How does a small protein hold on to a surface crowded with arginine? That side chain ends in a positive charge that is costly to take out of water, yet it also has a hydrocarbon stem and a flat face to pack against. This was the problem posed by a site on a DinB-like domain-containing protein from Chloroflexota.

Here is the target sequence: MSRIDFVTGAPEKYAHLVEAVSTVSERLRSVTSTARAAAWTAPPRESDWTAQHTLAHMALFAQKNGVFIHQMATMTEPARRAFDEDAETAALEARPAAELIAIVESEVGKTVDLLSGTPDAGWGRPGSIRGARRSLRQQVQSHAEHLQEHVDQIADALG

And here is the starting design, a minibinder of 63 residues: QNIPLSEEDKDLLFNILDKLGRIGTEEAKKKFKKLMRFLKKINPDFVEYYFPNYSEDDDSYFQ

Predicted complex (target, then binder):
Amino acid sequence: MSRIDFVTGAPEKYAHLVEAVSTVSERLRSVTSTARAAAWTAPPRESDWTAQHTLAHMALFAQKNGVFIHQMATMTEPARRAFDEDAETAALEARPAAELIAIVESEVGKTVDLLSGTPDAGWGRPGSIRGARRSLRQQVQSHAEHLQEHVDQIADALG
Amino acid sequence: QNIPLSEEDKDLLFNILDKLGRIGTEEAKKKFKKLMRFLKKINPDFVEYYFPNYSEDDDSYFQ
């Protein structure tokens, strides 16, 4: 009998991972709430990405890996579709930061909704990225870590 | 021959390899390949399960 976490709706065993994805939106809003428009494209000191570039990259992967997570929960052994990361990041980078934040929030929300409805057995389902196999649990953990790292990166870039 | 790895250790090793693949710099590729050579010696089933068509000469894992 699996216990369900009432906050996330997920099995208690995986609730911390769903929470880690869910708090991305809250944290992103918090670190960006007072940013001036010029801060987003301020020149990085050396090789660091601008906050705008980081946000575009984050929005892209919130979407691409969010779709892949959905596929892992619902399909048999999906492989993440190949995409041109540089071209798609550049296209997103041209959009206002507010739009990109909304994309991240929307894609995070979709992923949390999917995971909240995913039963215990679903968290073991396999999928692959470039031939490297992982479970849904492993992919959600990686996804949360990746997005949270970019929130930290944006916070640092914005000052 | 497979030197036993706990599920926790397999998870950590996979997370490290996956992150190195995501970074994809020449240094990260070098570390990835070195770790994979080690893992092929001590637990080839790990490599077969997580990277079933891995070839050291094929950099497609990094793109």
């Amino acid at each position: 009998m699996s216990r369900i976490d009432f906050v996330t709706g997920a099995p208690e065993k995986y609730a911390h991972l769903v929470e880690a994805v869910s708090t991305v939106s809250e944290r992103l809003r918090s670190v960006t709430s007072t940013a001036r428009a010029a801060a987003w494209t301020a020149p990085p000191r050396e090789s660091d990405w601008t906050a705008q570039h980081t946000l575009a990259h984050m929005a892209l992967f919130a979407q691409k890996n969010g779709v892949f997570i959905h596929q892992m929960a619902t399909m048999t052994e999906p492989a993440r579709r190949a995409f041109d990361e540089d071209a798609e990041t550049a296209a997103l980078e041209a959009r206002p930061a507010a739009e990109l934040i909304a994309i991240v929030e929307s894609e995070v929300g979709k992923t949390v909704d999917l995971l909240s409805g995913t039963p215990d057995a679903g968290w073991g389902r396999p999928g692959s990225i470039r031939g490297a196999r992982r479970s849904l649990r492993q992919q959600v953990q990686s996804h949360a870590e990746h997005l949270q790292e970019h929130v930290d990166q944006i916070a640092d870039a914005l000052g | 021959q497979n030197i036993p790895l706990s599920e926790e250790d397999k998870d950590l090793l996979f997370n490290i390899l996956d992150k190195l693949g995501r970074i994809g710099t020449e240094e990260a590729k070098k570390k990835f390949k070195k770790l994979m050579r080690f893992l092929k010696k001590i637990n080839p089933d790990f490599v077969e399960y997580y990277f079933p068509n891995y070839s050291e000469d094929d950099d497609s894992y990094f793109q």

Binding was never measured; all structures and outcomes came from computational prediction.

At the start, the binder's first helix made salt bridges from D11, D18 and K19 to target R137, R134 and E149, respectively, while binder F14 lay against target R134 and binder R22 against target H146. The binder's third helix and the loop after it met the target along R130 to R133. Each trial mutated the best design so far, which I'll call the template.

## Trial 1: Y49→R

We begin in the binder's third helix, where Y49→R gave a poorer predicted binder. The tyrosine had rested against target R133, and with arginine there the model could not place the binder reliably. Putting one positive charge beside another probably caused repulsion.

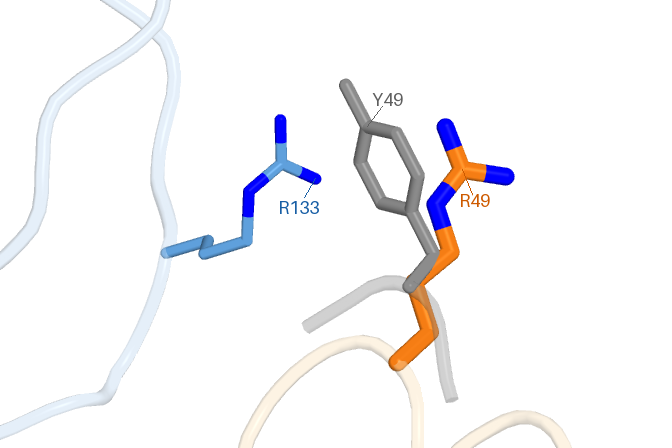
Y49→R beside target R133, with the old side chain in gray, the new one in orange and target residues in blue. Here and below, any dashes link polar atoms that lie close in one sampled model; the text counts only contacts that most of the models share.

## Trial 2: R22→M

With R22→M, in the first helix, the modelled interface improved. Arginine had packed against target H146, whereas methionine only grazed target R130. Binder D18 traded a hydrogen bond to target S142 for a salt bridge to R130, binder F14 reached target A132, and binder K19 lost its bridge to target E149. Removing a positive charge near R130 may have outweighed the losses. This variant became the template.

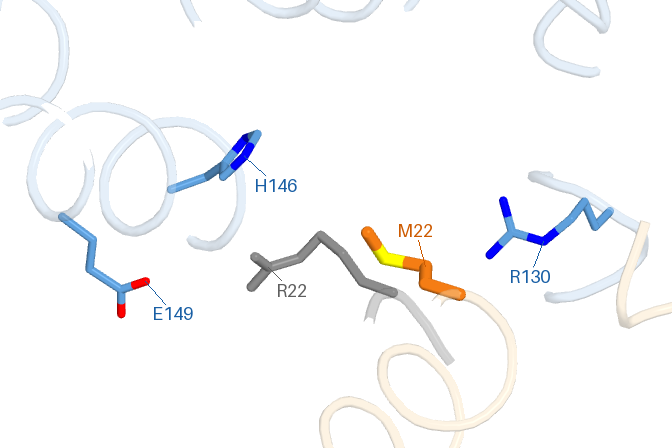
R22→M with target R130, H146 and E149.

## Trial 3: G21→Y + Y49→R

The pair G21→Y + Y49→R underperformed badly in silico. Binder G21, in the first helix, had skimmed target R130, and Y49 had leaned on target R133; now no convincing arrangement emerged. Tyrosine may have been too bulky for the glycine's place, but its effect was not isolated.

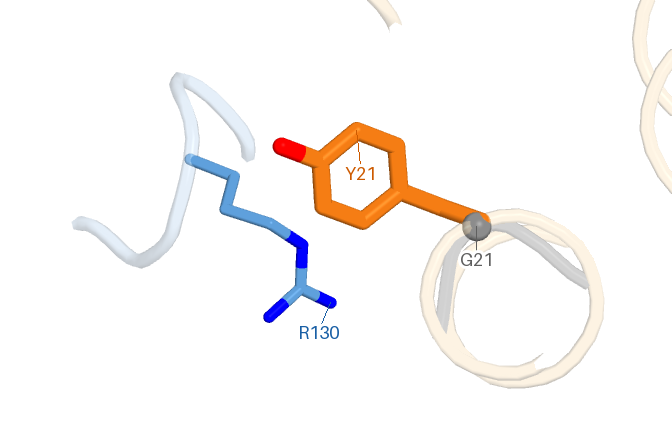
G21→Y near target R130, with the variant overlaid on the template's pose.

## Trial 4: Y49→R

Made alone on the M22 template, Y49→R left the design far less likely to bind, by the model. Tyrosine's packing against target R133 again gave way to an uncertain complex. So this mutation could cause a large setback without any change at position 21.

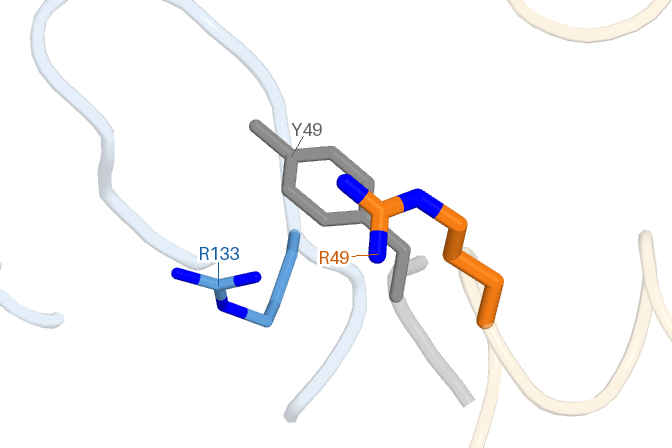
Y49→R next to target R133.

## Trial 5: P52→F

In the loop after the third helix, P52→F was predicted to weaken binding greatly. Proline had made only light contact with target G131 and R133, yet with phenylalanine the binder had no dependable position. Proline restricts the backbone, so it may have shaped the loop, or the larger ring may have lacked room.

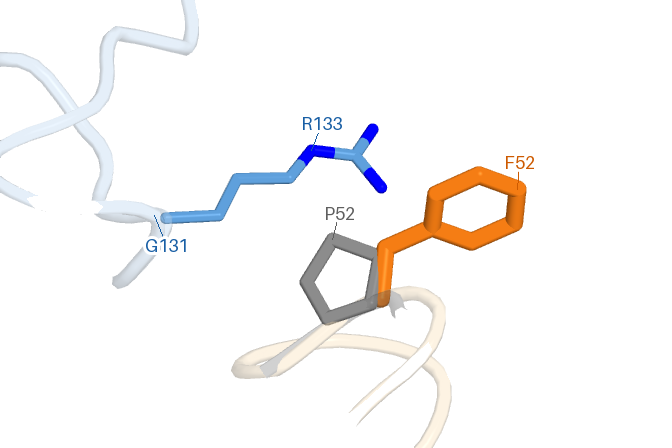
P52→F by target G131 and R133, superimposed on the template's pose.

## Trial 6: V47→A

Predicted binding was essentially unchanged by V47→A, in the third helix. Neither side chain kept in contact with the target, which probably explains the tolerance. Elsewhere, binder M22 settled against target R130 while binder Y61 left target A132. The template kept its valine.

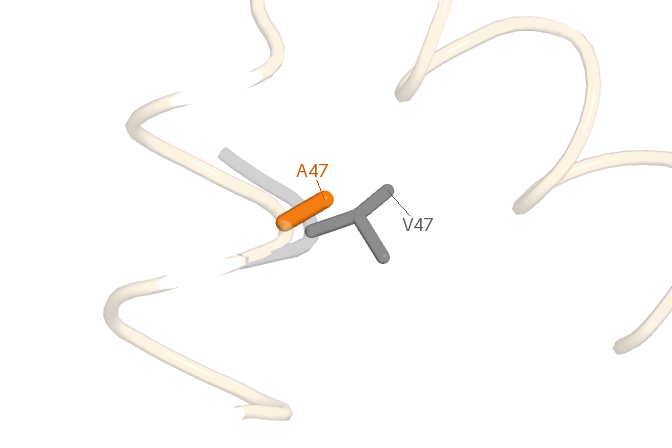
V47→A, with no target residue near enough to draw.

## Trial 7: P52→R

Back in the loop, P52→R produced a much poorer predicted binder. Where proline had brushed target G131 and R133, arginine left the docking unresolved. Charge repulsion may have contributed, but since neutral phenylalanine also fared badly, losing proline's compact, rigid shape is the simpler inference.

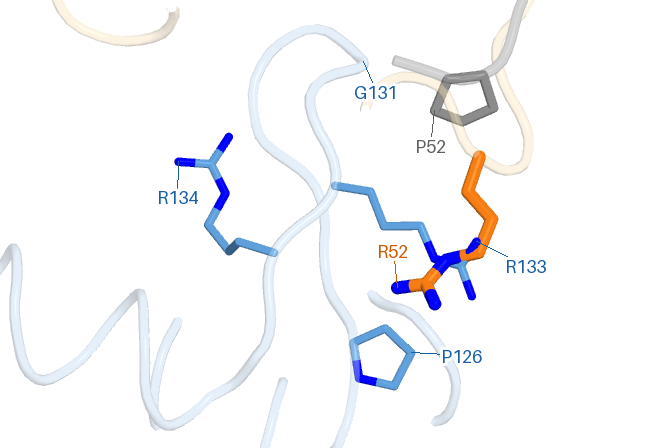
P52→R laid onto the template's pose, among target P126, G131, R133 and R134.

## Trial 8: D11→F

The modelled interface deteriorated sharply with D11→F. This first-helix aspartate had formed a salt bridge with target R137 and a hydrogen bond with target Q138. A phenyl ring can supply neither, which may be why the model found no trustworthy placement.

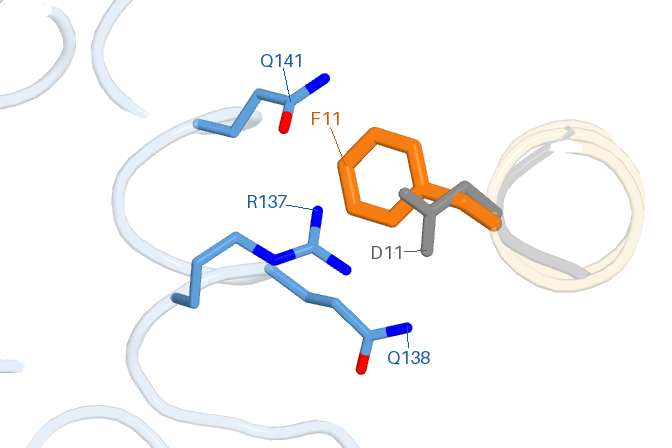
D11→F overlaid on the template's pose, with target R137, Q138 and Q141.

## Trial 9: Y61→L

Near the binder's C terminus, Y61→L outperformed the template in silico. Tyrosine had been lying against target R130 and A132; leucine instead made a backbone hydrogen bond to R130, and binder Y49 gained one to target R133. Perhaps the smaller side chain let the main chain sit more favorably. L61 was carried forward.

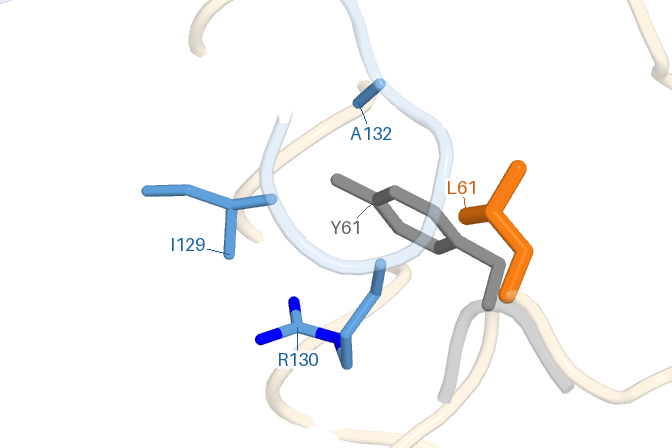
Y61→L alongside target I129, R130 and A132.

## Trial 10: F14→Q

By the model, F14→Q made binding much less likely. From the first helix, the ring had covered target A132, R133 and R134. Glutamine hydrogen-bonded to target Q138 and the backbone of R133, but binder Y50 lost its own bond to Q138, and binder P52 its packing against R133. The new polar contacts apparently could not replace a broad nonpolar surface over this strand.

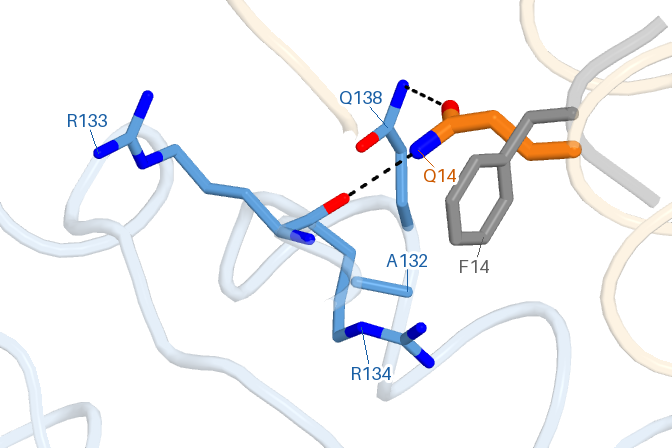
F14→Q with target A132, R133, R134 and Q138.

## Trial 11: D11→Q

D11→Q was predicted to weaken binding severely. Aspartate's links to target R137 and Q138 gave way to a complex the model could not settle. Glutamine can form hydrogen bonds but, like phenylalanine, is uncharged and larger, so both results suggested a need for the short, negative side chain.

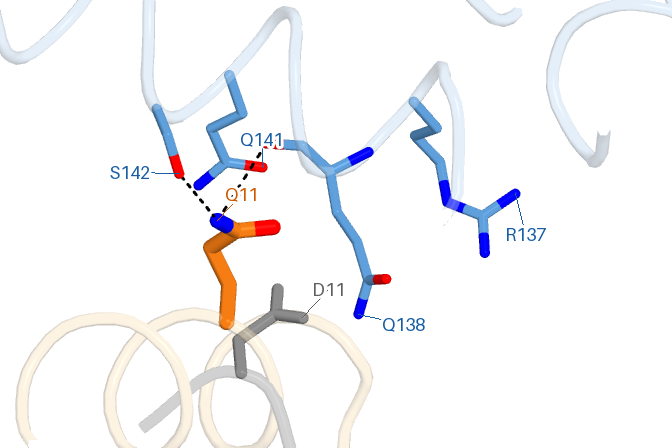
D11→Q with target R137, Q138, Q141 and S142.

## Trial 12: Q63→M

At the binder's last residue, Q63→M underperformed in silico. Glutamine had hydrogen-bonded to target R130, which methionine merely brushed, and the backbone bond between binder Y49 and target R133 also disappeared. A polar side chain seemed to help tether the tail.

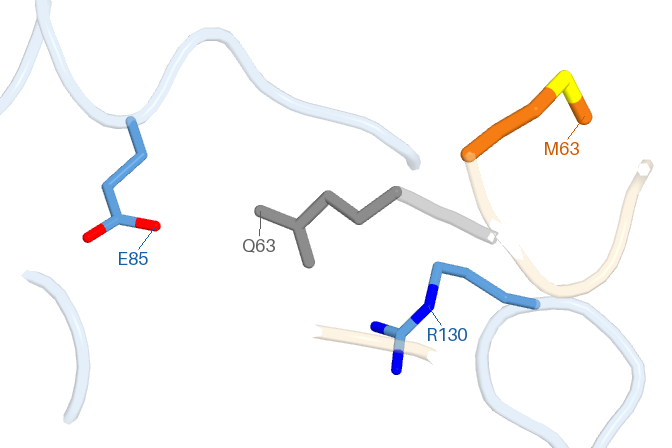
Q63→M near target E85 and R130.

## Trial 13: G21→A + Y49→L

Together, G21→A + Y49→L yielded a better predicted binder. Alanine, like glycine, scarcely met target R130. Leucine gave up tyrosine's packing against target R133, kept the backbone hydrogen bond to it, and reached target F6; binder L61 also came to rest on target A132. Alanine may have steadied the helix, and leucine may have profited from a hydrophobic partner, but neither was tested alone. Both entered the template.

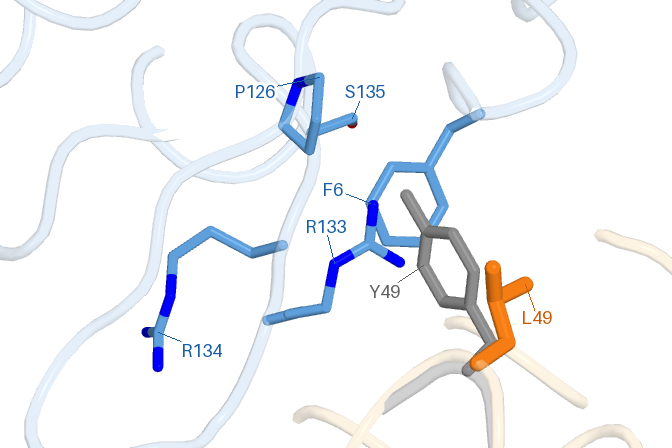
Y49→L among target F6, P126, R133, R134 and S135.

## Trial 14: M22→Y

M22→Y was predicted to strengthen binding. Methionine had made only glancing contact with target R130, whereas tyrosine lay against target E85 and hydrogen-bonded to it. The ring plausibly held its hydroxyl donor within reach of the carboxylate. The template now carried Y22.

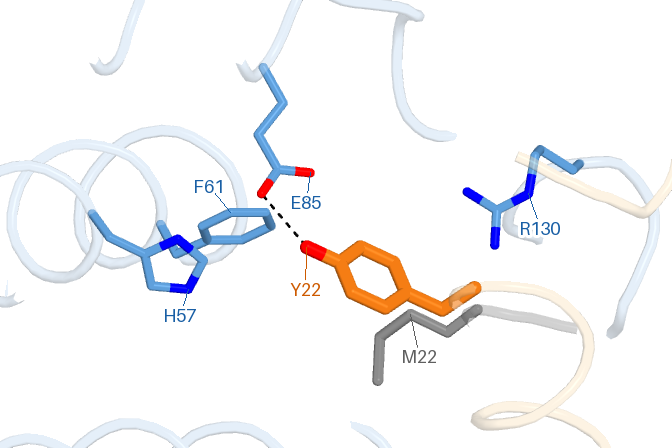
M22→Y with target H57, F61, E85 and R130.

## Trial 15: Y22→F

After Y22→F, the modelled interface deteriorated greatly. Phenylalanine lost tyrosine's hydrogen bond and close packing with target E85, and only skimmed E85 and R130. Because the two side chains differ by just a hydroxyl, that group appeared central to tyrosine's advantage.

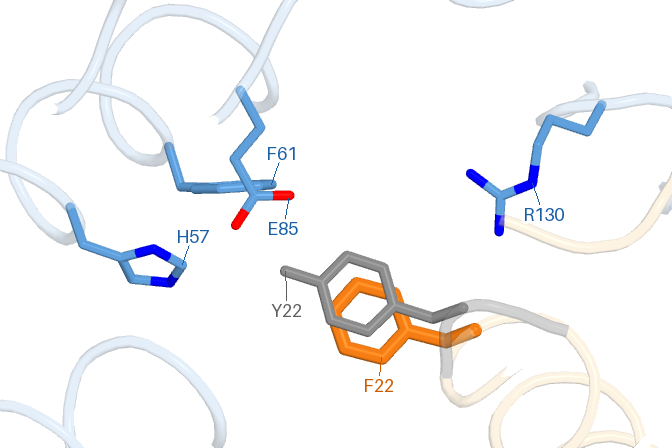
Y22→F amid target H57, F61, E85 and R130.

## Trial 16: Y22→E

The Y22→E variant was a far poorer predicted binder. Glutamate exchanged tyrosine's hold on target E85 for faint contact with target R130, and binder Q63 lost its hydrogen bond to E85 as well. Even on an arginine-rich surface, an acid probably met local repulsion here.

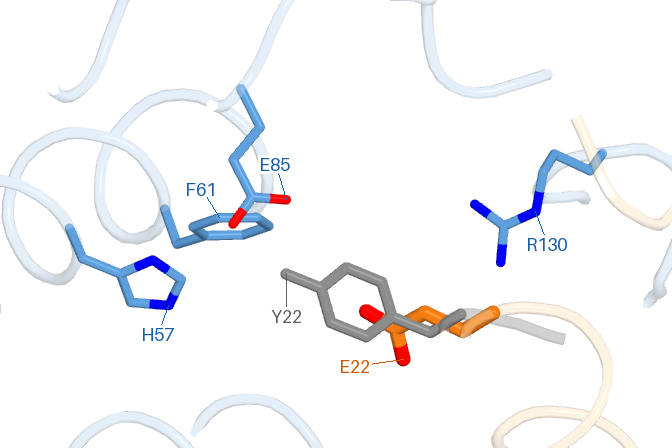
Y22→E shown with target H57, F61, E85 and R130.

## Trial 17: N53→D

N53→D, in the loop after the third helix, underperformed by a wide margin in silico. Neither residue touched the target consistently, although binder L61 lost its packing against target G131. The contacts did not explain so large an effect.

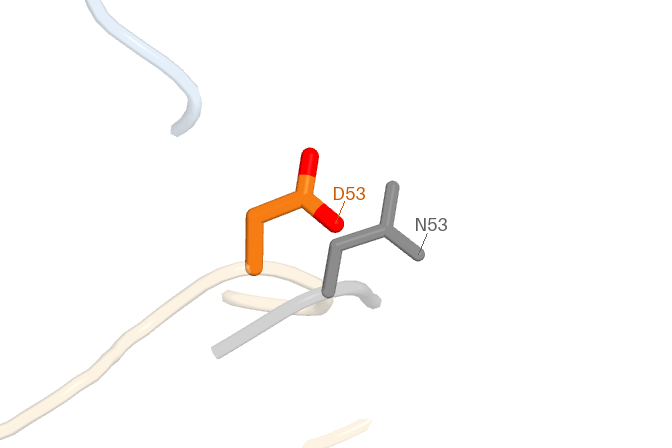
N53→D, with no target residue close enough to show.

## What the predictions favored

The best design was the template from trial 14. It differed from the start by G21→A + R22→Y + Y49→L + Y61→L and was a far better predicted binder, with a confidently modelled interface.

Here is its sequence: QNIPLSEEDKDLLFNILDKLAYIGTEEAKKKFKKLMRFLKKINPDFVELYFPNYSEDDDSLFQ

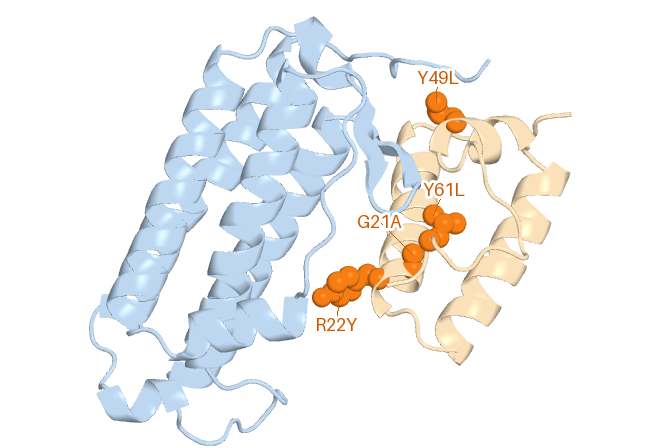
The whole final complex, with the target in pale blue, the binder in pale orange and the side chains that differ from the start as orange spheres.

So what did this target want? The predictions favored acids facing its arginines: binder D11 at target R137 and Q138, and binder D18, which was never varied, at target R134. Over the target strand from A132 to R134, they favored nonpolar cover, with an aromatic ring at binder position 14 and proline at 52. Binder Y50 and F51, also never varied, added packing, and Y50 paired its backbone with that of target R133.

Around that center, the model preferred tyrosine at binder position 22, with its hydroxyl available to target E85, leucine at 61 along target R130 to A132, and glutamine at 63 for hydrogen bonds to target E85 and R130. Leucine at 49, against target F6, was favored in combination with alanine at 21.

The predictions argued against arginine at binder positions 22, 49 and 52, bulk at 52, and acids at 22 and 53. They also penalized giving up the charge of D11, the ring of F14 or the hydroxyl of Y22. On this arginine-rich site, they favored side chains suited to their immediate neighbors, with negative charge placed where a particular arginine could receive it.